User: A proline sits in a loop of the target, a GFA family protein from Pseudomonadota, right where a 73-residue minibinder is modelled to lie. What surrounds it?

The target sequence is: MRSSCLCGACAFNLPAPAGPITACHCTQCRKLSGHFSASFDVPETALVWESRGALAEFTTPGGGTRGFCRDCGSSLWFRAADGAFSVEAGGIDGPTGGHLAAHIFTADGGDYYSLDDGLPQFAGAEP

The starting binder is: NNMSPEEEDALRQRKKKQVLKDIRLLLRQIGEYAEIIKEHGPDSPEGKEAIEIIEQLLEVLEKEKAIFDELSN

The predicted pose of the binder on its target:
């Protein structure tokens, strides 16, 4: 399956289907995505880049690195300091084959929405 | 100025755990595609596609194994 940014300057392929999709409501994810981040785990070595000339990186205070398009701002992936890698489900072109499975860091969620989908909710990190 | 030896070892152990998680994910995905081959046959369009994906996943798995071995030294 393929991921791309809004302008098309960043694009890559990865194995389908997406694993379980986790919604992260932490303050960093809300600021970077404009709401919450919804991502699934995949080994970074599984990505095959088509185009990444506009790819930019930002290292968060916690030591994780986020990949985004410098031209259009689309958030694409996250790499934790320990090598955990995740891809934004919203960047997938067409079906992901995956499902939203959990909400994490709900203690940092915005006051403007509620979570009524019946999925597991964790105030911080998933246990 | 540098990470302490204890902090370096702790980070390496977390990285090893993550590589093992990635290996388990790859093995599960390979198993799922193997079931498609079993159900549809290797010469079906579904089976041929699954074989190609398994080959790609096996290449990724070899890279992950090499990373694990490197972190174990």
């Amino acid at each position: 399956m393929r991921s791309s940014c809004l302008c098309g300057a960043c694009a890559f392929n990865l194995p389908a289907p997406a694993g379980p999709i986790t919604a992260c409501h932490c303050t960093q994810c809300r600021k970077l995505s404009g709401h919450f981040s919804a991502s699934f785990d995949v080994p970074e070595t599984a990505l095959v880049w088509e185009s990444r000339g506009a790819l930019a990186e930002f290292t968060t205070p916690g030591g994780g690195t986020r990949g985004f398009c410098r031209d259009c701002g689309s958030s694409l992936w996250f790499r934790a300091a320990d090598g955990a890698f995740s891809v934004e489900a919203g960047g997938i072109d067409g079906p992901t084959g995956g499902h939203l499975a959990a909400h994490i860091f709900t203690a940092d969620g915005g006051d403007y929405y509620s979570l009524d989908d019946g999925l597991p909710q964790f105030a911080g990190a998933e246990p | 100025n540098n990470m302490s030896p204890e902090e370096e070892d702790a980070l390496r152990q977390r990285k090893k755990k993550q590589v093992l998680k990635d290996i388990r994910l790859l093995l599960r995905q390979i198993g799922e595609y193997a079931e498609i081959i079993k159900e549809h046959g290797p010469d079906s369009p579904e089976g041929k596609e699954a074989i190609e994906i398994i080959e790609q996943l096996l290449e990724v798995l070899e890279k992950e194994k090499a990373i694990f071995d490197e972190l174990s030294n």

Reply: That proline is target P43, and D22 and L26 on the binder's first helix rest against it. On the same helix, K15 meets target D82, Q18 covers target G83 and A84, and Y33 hydrogen-bonds to the backbone of target A16. On the second helix, L57 meets target P15, V60 covers target T45 and A46, and K63 and E64 also reach T45, the latter through a hydrogen bond. All structures and binding effects here are computed, not measured.

User: Taking that binder as the parent, can Q18H be regarded as beneficial?

Reply: No, it is predicted to be detrimental. The parent's glutamine lies against the small strand residues G83 and A84 of the target, whereas the histidine mutant cannot be placed reliably. A rigid ring may fit less easily there, at least in this parent.

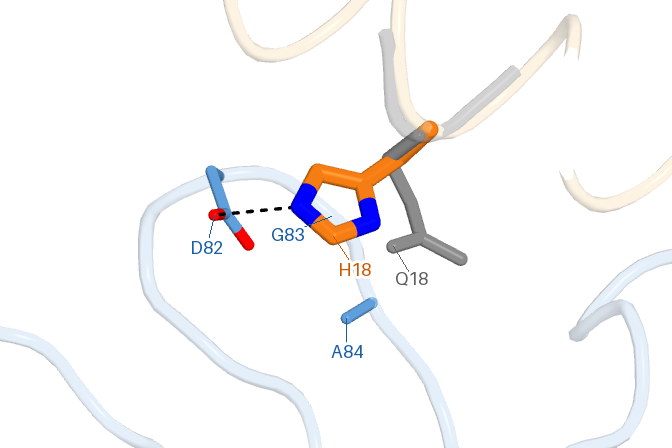
Q18H beside target D82, G83 and A84, with the old side chain gray, the new one orange and target residues blue. Throughout, dashed lines are the polar contacts of just the one model drawn; the description keeps to bonds found in a majority of the models.

User: Should I prioritize Q18Y+V60R+I67N when choosing binders to make?

Reply: No, deprioritize it; predicted binding falls. The mutant has no dependable position on the target. Arginine puts a long, charged side chain where valine meets target T45 and A46, but the tyrosine near target G83 or the asparagine at the rim could also be responsible.

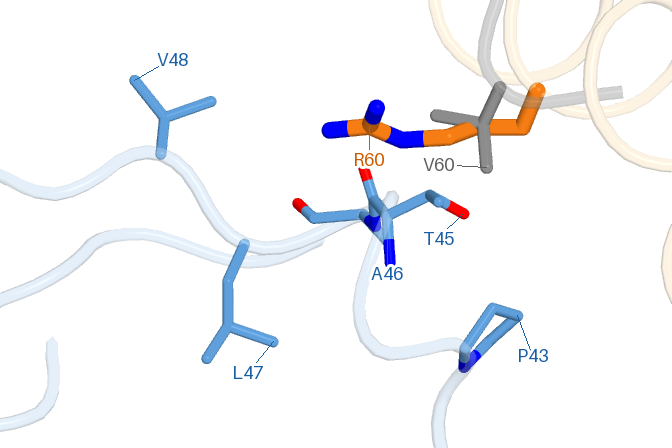
V60R laid onto the parent's pose, near target P43, T45 and A46.

User: What's the likely effect of D22Q?

Reply: Likely a loss in predicted binding. The binder's aspartate rests on target P43, and with glutamine the docking becomes uncertain. The mutation removes a charge and adds a carbon, and the extra length may be awkward so close to the proline ring.

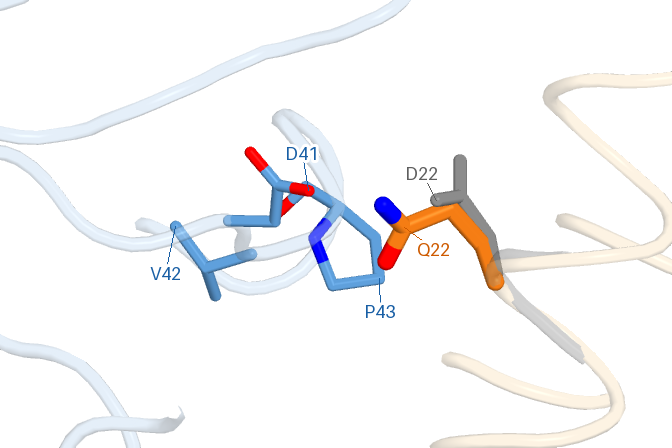
D22Q overlaid on the parent's pose, with target D41, V42 and P43.

User: Give me a call on L11A+L26H+K63I: keep, cut, or indifferent?

Reply: Cut; modelled binding worsens. In the parent, L11 grazes target A81 and D82, L26 gives target P43 a nonpolar partner, and K63 lies along target T45. With all three changed and no clear bound arrangement, the blame cannot be assigned.

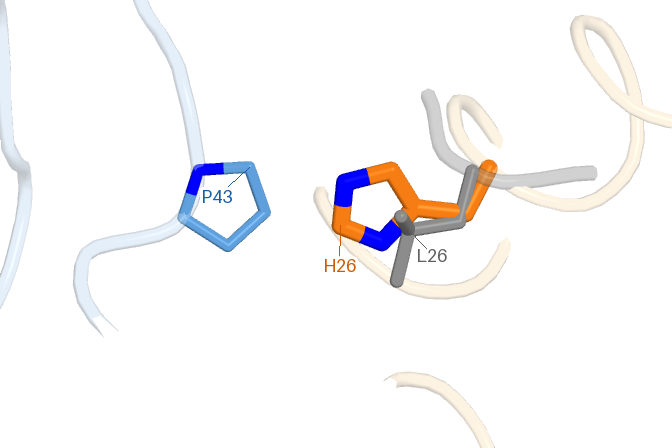
L26H placed on the parent's pose, beside target P43.

User: Does I67E cost us anything in binding?

Reply: Yes, some binding is predicted to be lost. Binder I67, on the second helix, only brushes target T45, yet the mutant fails to dock convincingly. So light a contact does not explain the result.

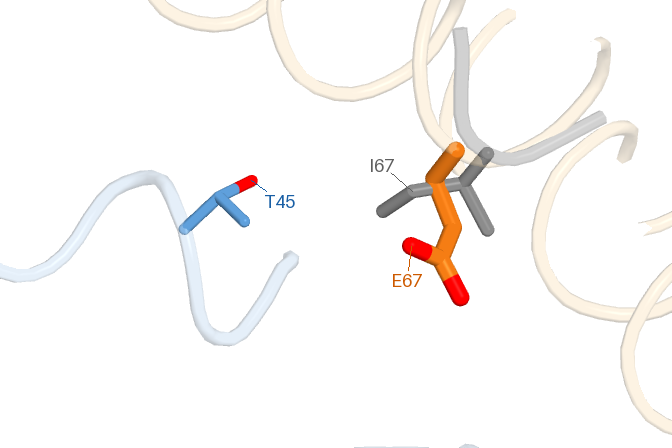
I67E next to target T45.

User: Does K15D+Y33V+V60L strengthen or weaken the complex?

Reply: It weakens the predicted complex, leaving its geometry unresolved. Aspartate puts a like charge near target D82, valine cannot make tyrosine's hydrogen bond to target A16, and leucine adds bulk at target T45 and A46. Any of these might contribute.

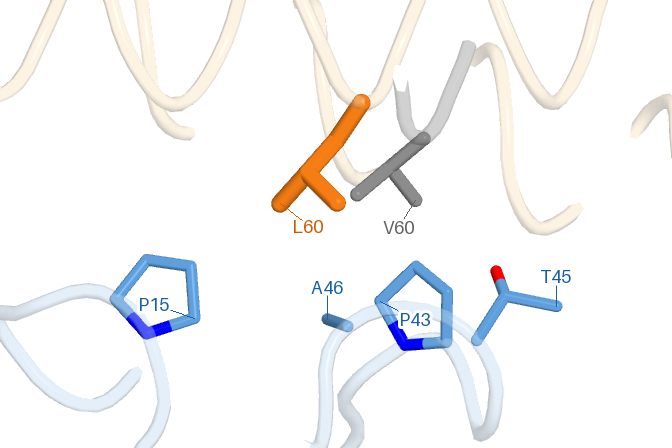
V60L among target P15, P43, T45 and A46.

User: Would I67M be beneficial for engaging the target?

Reply: No, it is computed to be detrimental. Methionine keeps the position nonpolar where isoleucine skims target T45, but no reliable placement emerges. Since glutamate also loses, charge alone is an unlikely explanation, and isoleucine's shape may matter.

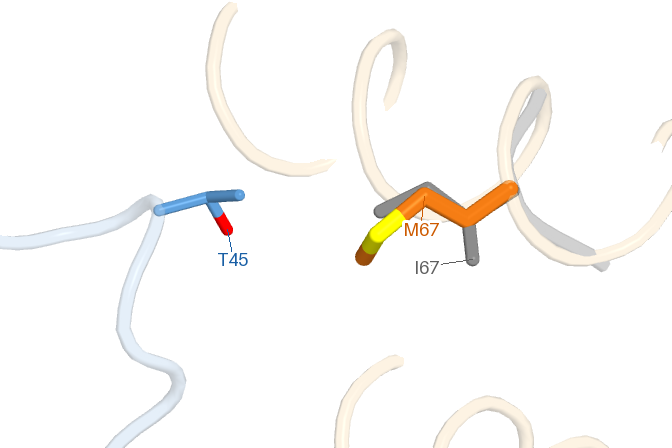
I67M next to target T45.

User: Does D22F deserve priority?

Reply: No, binding is expected to fall. Aromatic rings often stack well on proline, but replacing the aspartate against target P43 leaves the binder without a settled position. As with glutamine, the side chain may be too large for this spot.

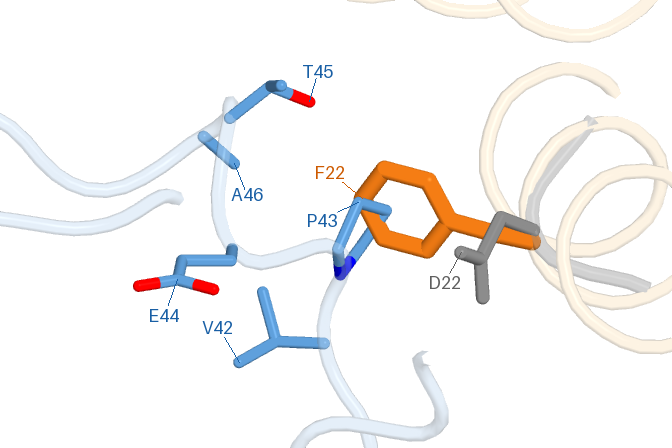
D22F laid onto the parent's pose, along target V42 through A46.

User: What is Q18N+D22Y+V60W likely to do?

Reply: The prediction is a loss in binding, with no trustworthy docking. Asparagine shortens the reach toward target G83 and A84, while large rings replace compact side chains at target P43, T45 and A46. Crowding is plausible, though no mutation is isolated. The starting binder remains the parent.

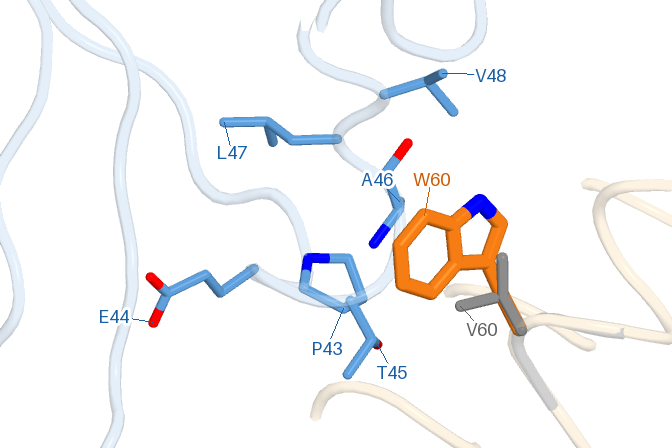
V60W overlaid on the parent's pose, near target P43, T45 and A46.

User: Keep, cut, or indifferent on L25M?

Reply: Keep; predicted binding improves. Leucine on the binder's first helix only skims target D41, V42 and P43, whereas methionine settles against the strand residue D41. Its longer, unbranched side chain probably reaches a surface that leucine cannot. This mutant becomes the parent.

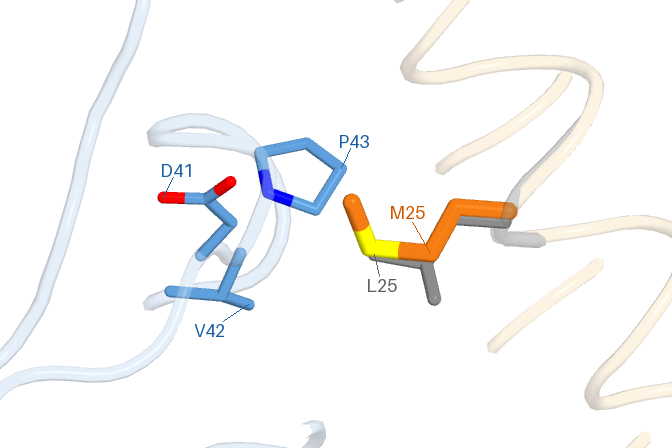
L25M beside target D41, V42 and P43.

User: Is there a binding cost to Q18H+D22N+Y33Q?

Reply: No, it brings a large predicted gain. Binder H18 covers target G83 and A84, where this parent's glutamine meets only A84. Binder N22 stays on target P43, keeping aspartate's size without its charge. Binder Q33 gives up the backbone hydrogen bond and just grazes target A16 and P17.

Elsewhere, binder M25 gains target V42 and P43, and binder V60 gains P43, suggesting a closer fit around the proline. No single mutation can take the credit, particularly as Q18H alone loses in the starting binder. All three carry forward.

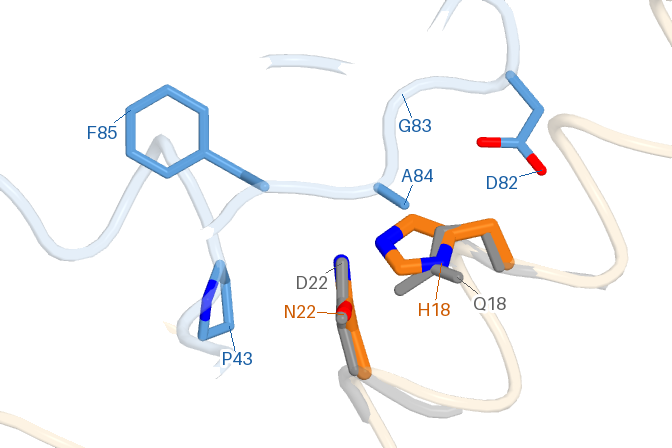
Q18H and D22N with target P43, D82, G83 and A84.

User: Does H18Q+L57W+K63S make the complex stronger or weaker?

Reply: Stronger, by prediction. Binder L57 reaches only target P15, while tryptophan spans P15, P43 and A46, and its broad ring plausibly suits those nonpolar surfaces. The restored Q18 still covers target G83 and A84, and S63 still meets target T45.

Binder Q56 also gains target P15, while binder M25, L26 and E64 lose target P43. The gain belongs to the three mutations together, and this mutant is the new parent.

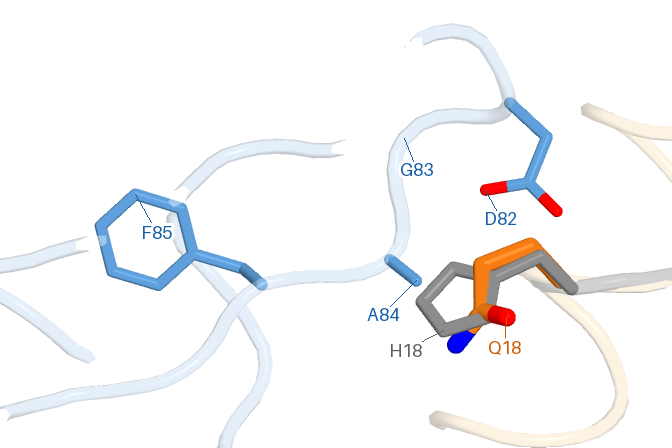
H18Q beside target D82, G83, A84 and F85.

User: Can Q18I+N22M+V60L be counted as beneficial?

Reply: No, it is predicted to be severely detrimental, and the binder's placement becomes uncertain. Isoleucine removes the polar amide near target G83 and A84, while methionine and leucine both enlarge side chains touching target P43. They may overfill that region.

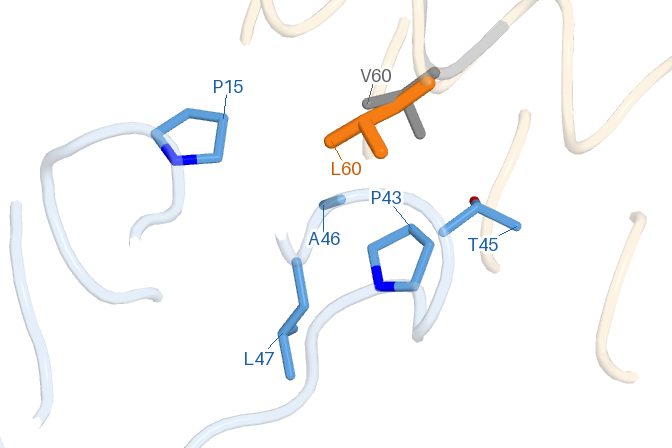
V60L laid onto the parent's pose, among target P15, P43, T45 and A46.

User: Should K15R+M25R+V60L be high on the list to make?

Reply: No, predicted binding falls sharply, with no credible docking. K15R keeps the positive charge near target D82. M25R might seem suited to target D41, but it replaces a nonpolar side chain that also lies against target V42. V60L again accompanies a loss, though never on its own.

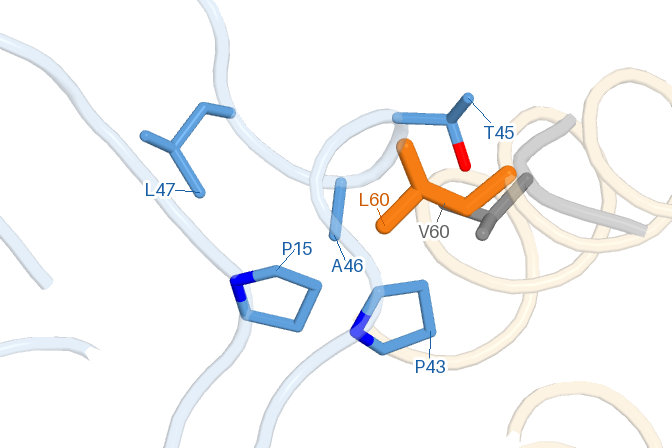
V60L on the parent's pose, with target P43, T45, A46 and L47.

User: What effect should I expect from Q29F+W57L+S63K?

Reply: Likely a loss in computed binding. Binder F29 lies against target P15 and A16, where glutamine only brushes target P17 and G19. However, binder L57 keeps only P15 of tryptophan's partners, and K63 makes no lasting contact.

Binder M25 and L26 regain target P43 and binder L11 gains target D82, while binder Q56 loses P15 and V60 loses P43. The new contacts apparently do not make up for those surrendered.

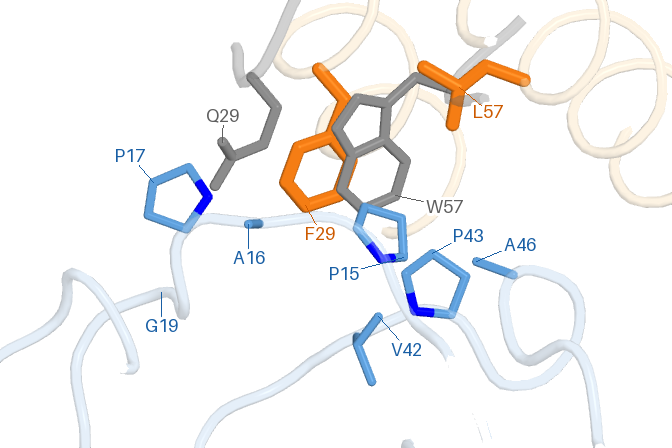
W57L and Q29F with target P15, A16, P43 and A46.

User: What's your call on I23F+Q29F+W57L?

Reply: Cut; predicted binding worsens. Binder position 23 has no stable target contact with either side chain. Binder F29 again meets target P15 and A16, L57 gives up target P43 and A46, and the surrounding contacts shift as before. Binder S63 is retained this time, which points toward the shared Q29F+W57L pair without separating the two.

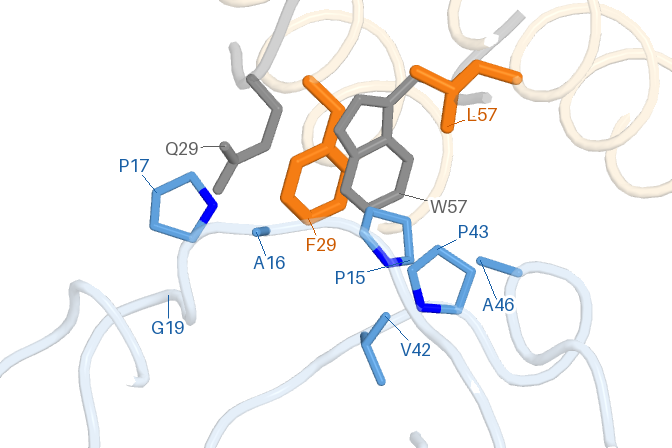
W57L and Q29F near target P15, A16, P17 and P43.

User: Do we give up any binding with Q18K+I53T+V60F?

Reply: Yes, the predicted loss is large, and no bound arrangement is dependable. Phenylalanine may be too bulky where valine fits against target P43, T45 and A46. Lysine also adds charge near target G83 and A84, and threonine alters a faint contact with target P15 and A16, so the cause stays open.

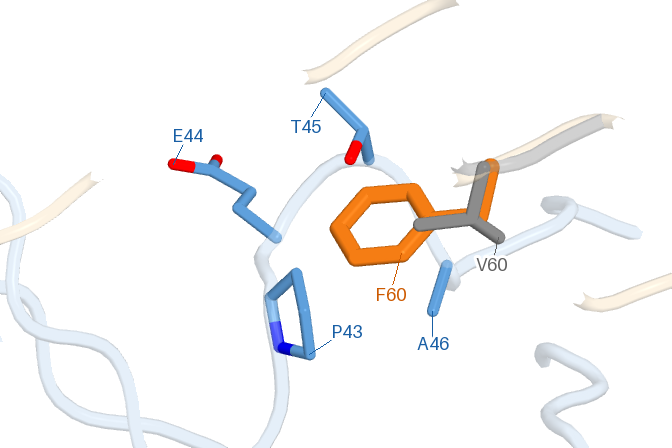
V60F overlaid on the parent's pose, beside target P43 through A46.

User: Does W57K strengthen or weaken the complex?

Reply: It greatly weakens the predicted complex. Lysine keeps target P15 but loses target P43 and A46, and the return of binder M25, L26 and E64 to P43 does not compensate. This single mutation isolates the position, suggesting that a slender, charged chain cannot replace a broad ring across the prolines.

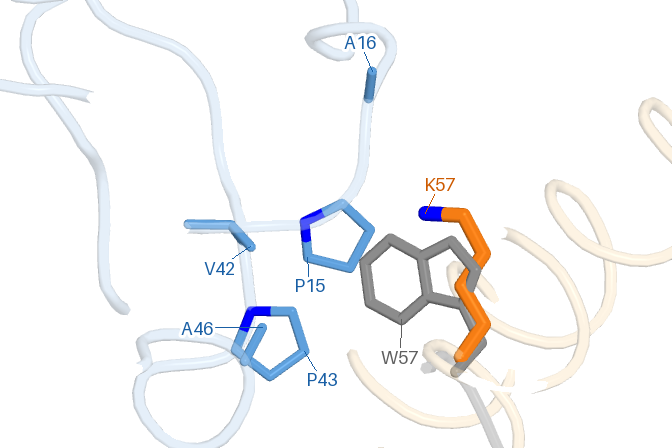
W57K among target P15, A16, V42, P43 and A46.

User: Which design comes out best overall?

Reply: The current parent, which carries D22N+L25M+Y33Q+L57W+K63S. It is predicted to bind far better than the starting binder, and its interface is modelled with confidence.

Its sequence is: NNMSPEEEDALRQRKKKQVLKNIRMLLRQIGEQAEIIKEHGPDSPEGKEAIEIIEQWLEVLESEKAIFDELSN

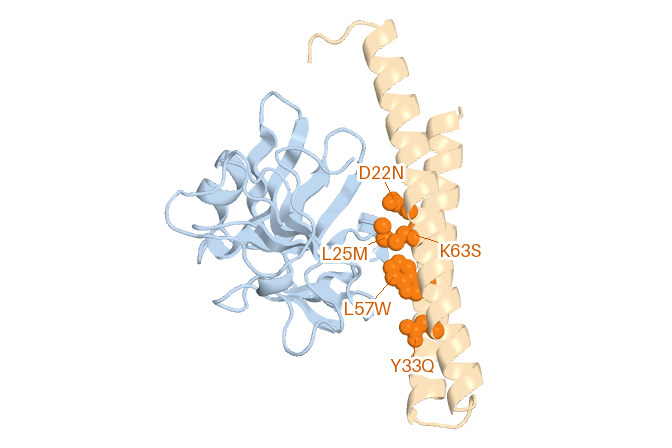
The whole final complex, with the target pale blue, the binder pale orange and side chains that differ from the start as orange spheres.

User: So what does this target want from a binder?

Reply: The predictions favor close, mostly nonpolar coverage of target P15, P43 and A46. The clearest evidence supports a broad aromatic tryptophan at binder position 57, spanning that patch, and a flexible methionine at position 25, reaching target D41 and V42.

Around them, the predictions favor compact side chains: binder N22 against target P43, and binder V60 against target P43, T45 and A46. Polar residues line the edges, with binder K15 at target D82, Q18 at target G83 and A84, Q56 at target P15, and S63 and the hydrogen-bonding E64 at target T45. These preferences are less certain, since most rest on combined mutations or on contacts alone.

The predictions argue against lysine, and probably leucine, in place of binder W57, against larger side chains at position 22, and against glutamate or methionine at position 67. Added bulk at position 60 also looks best avoided, as every mutant carrying it is predicted to lose binding, though always alongside other mutations.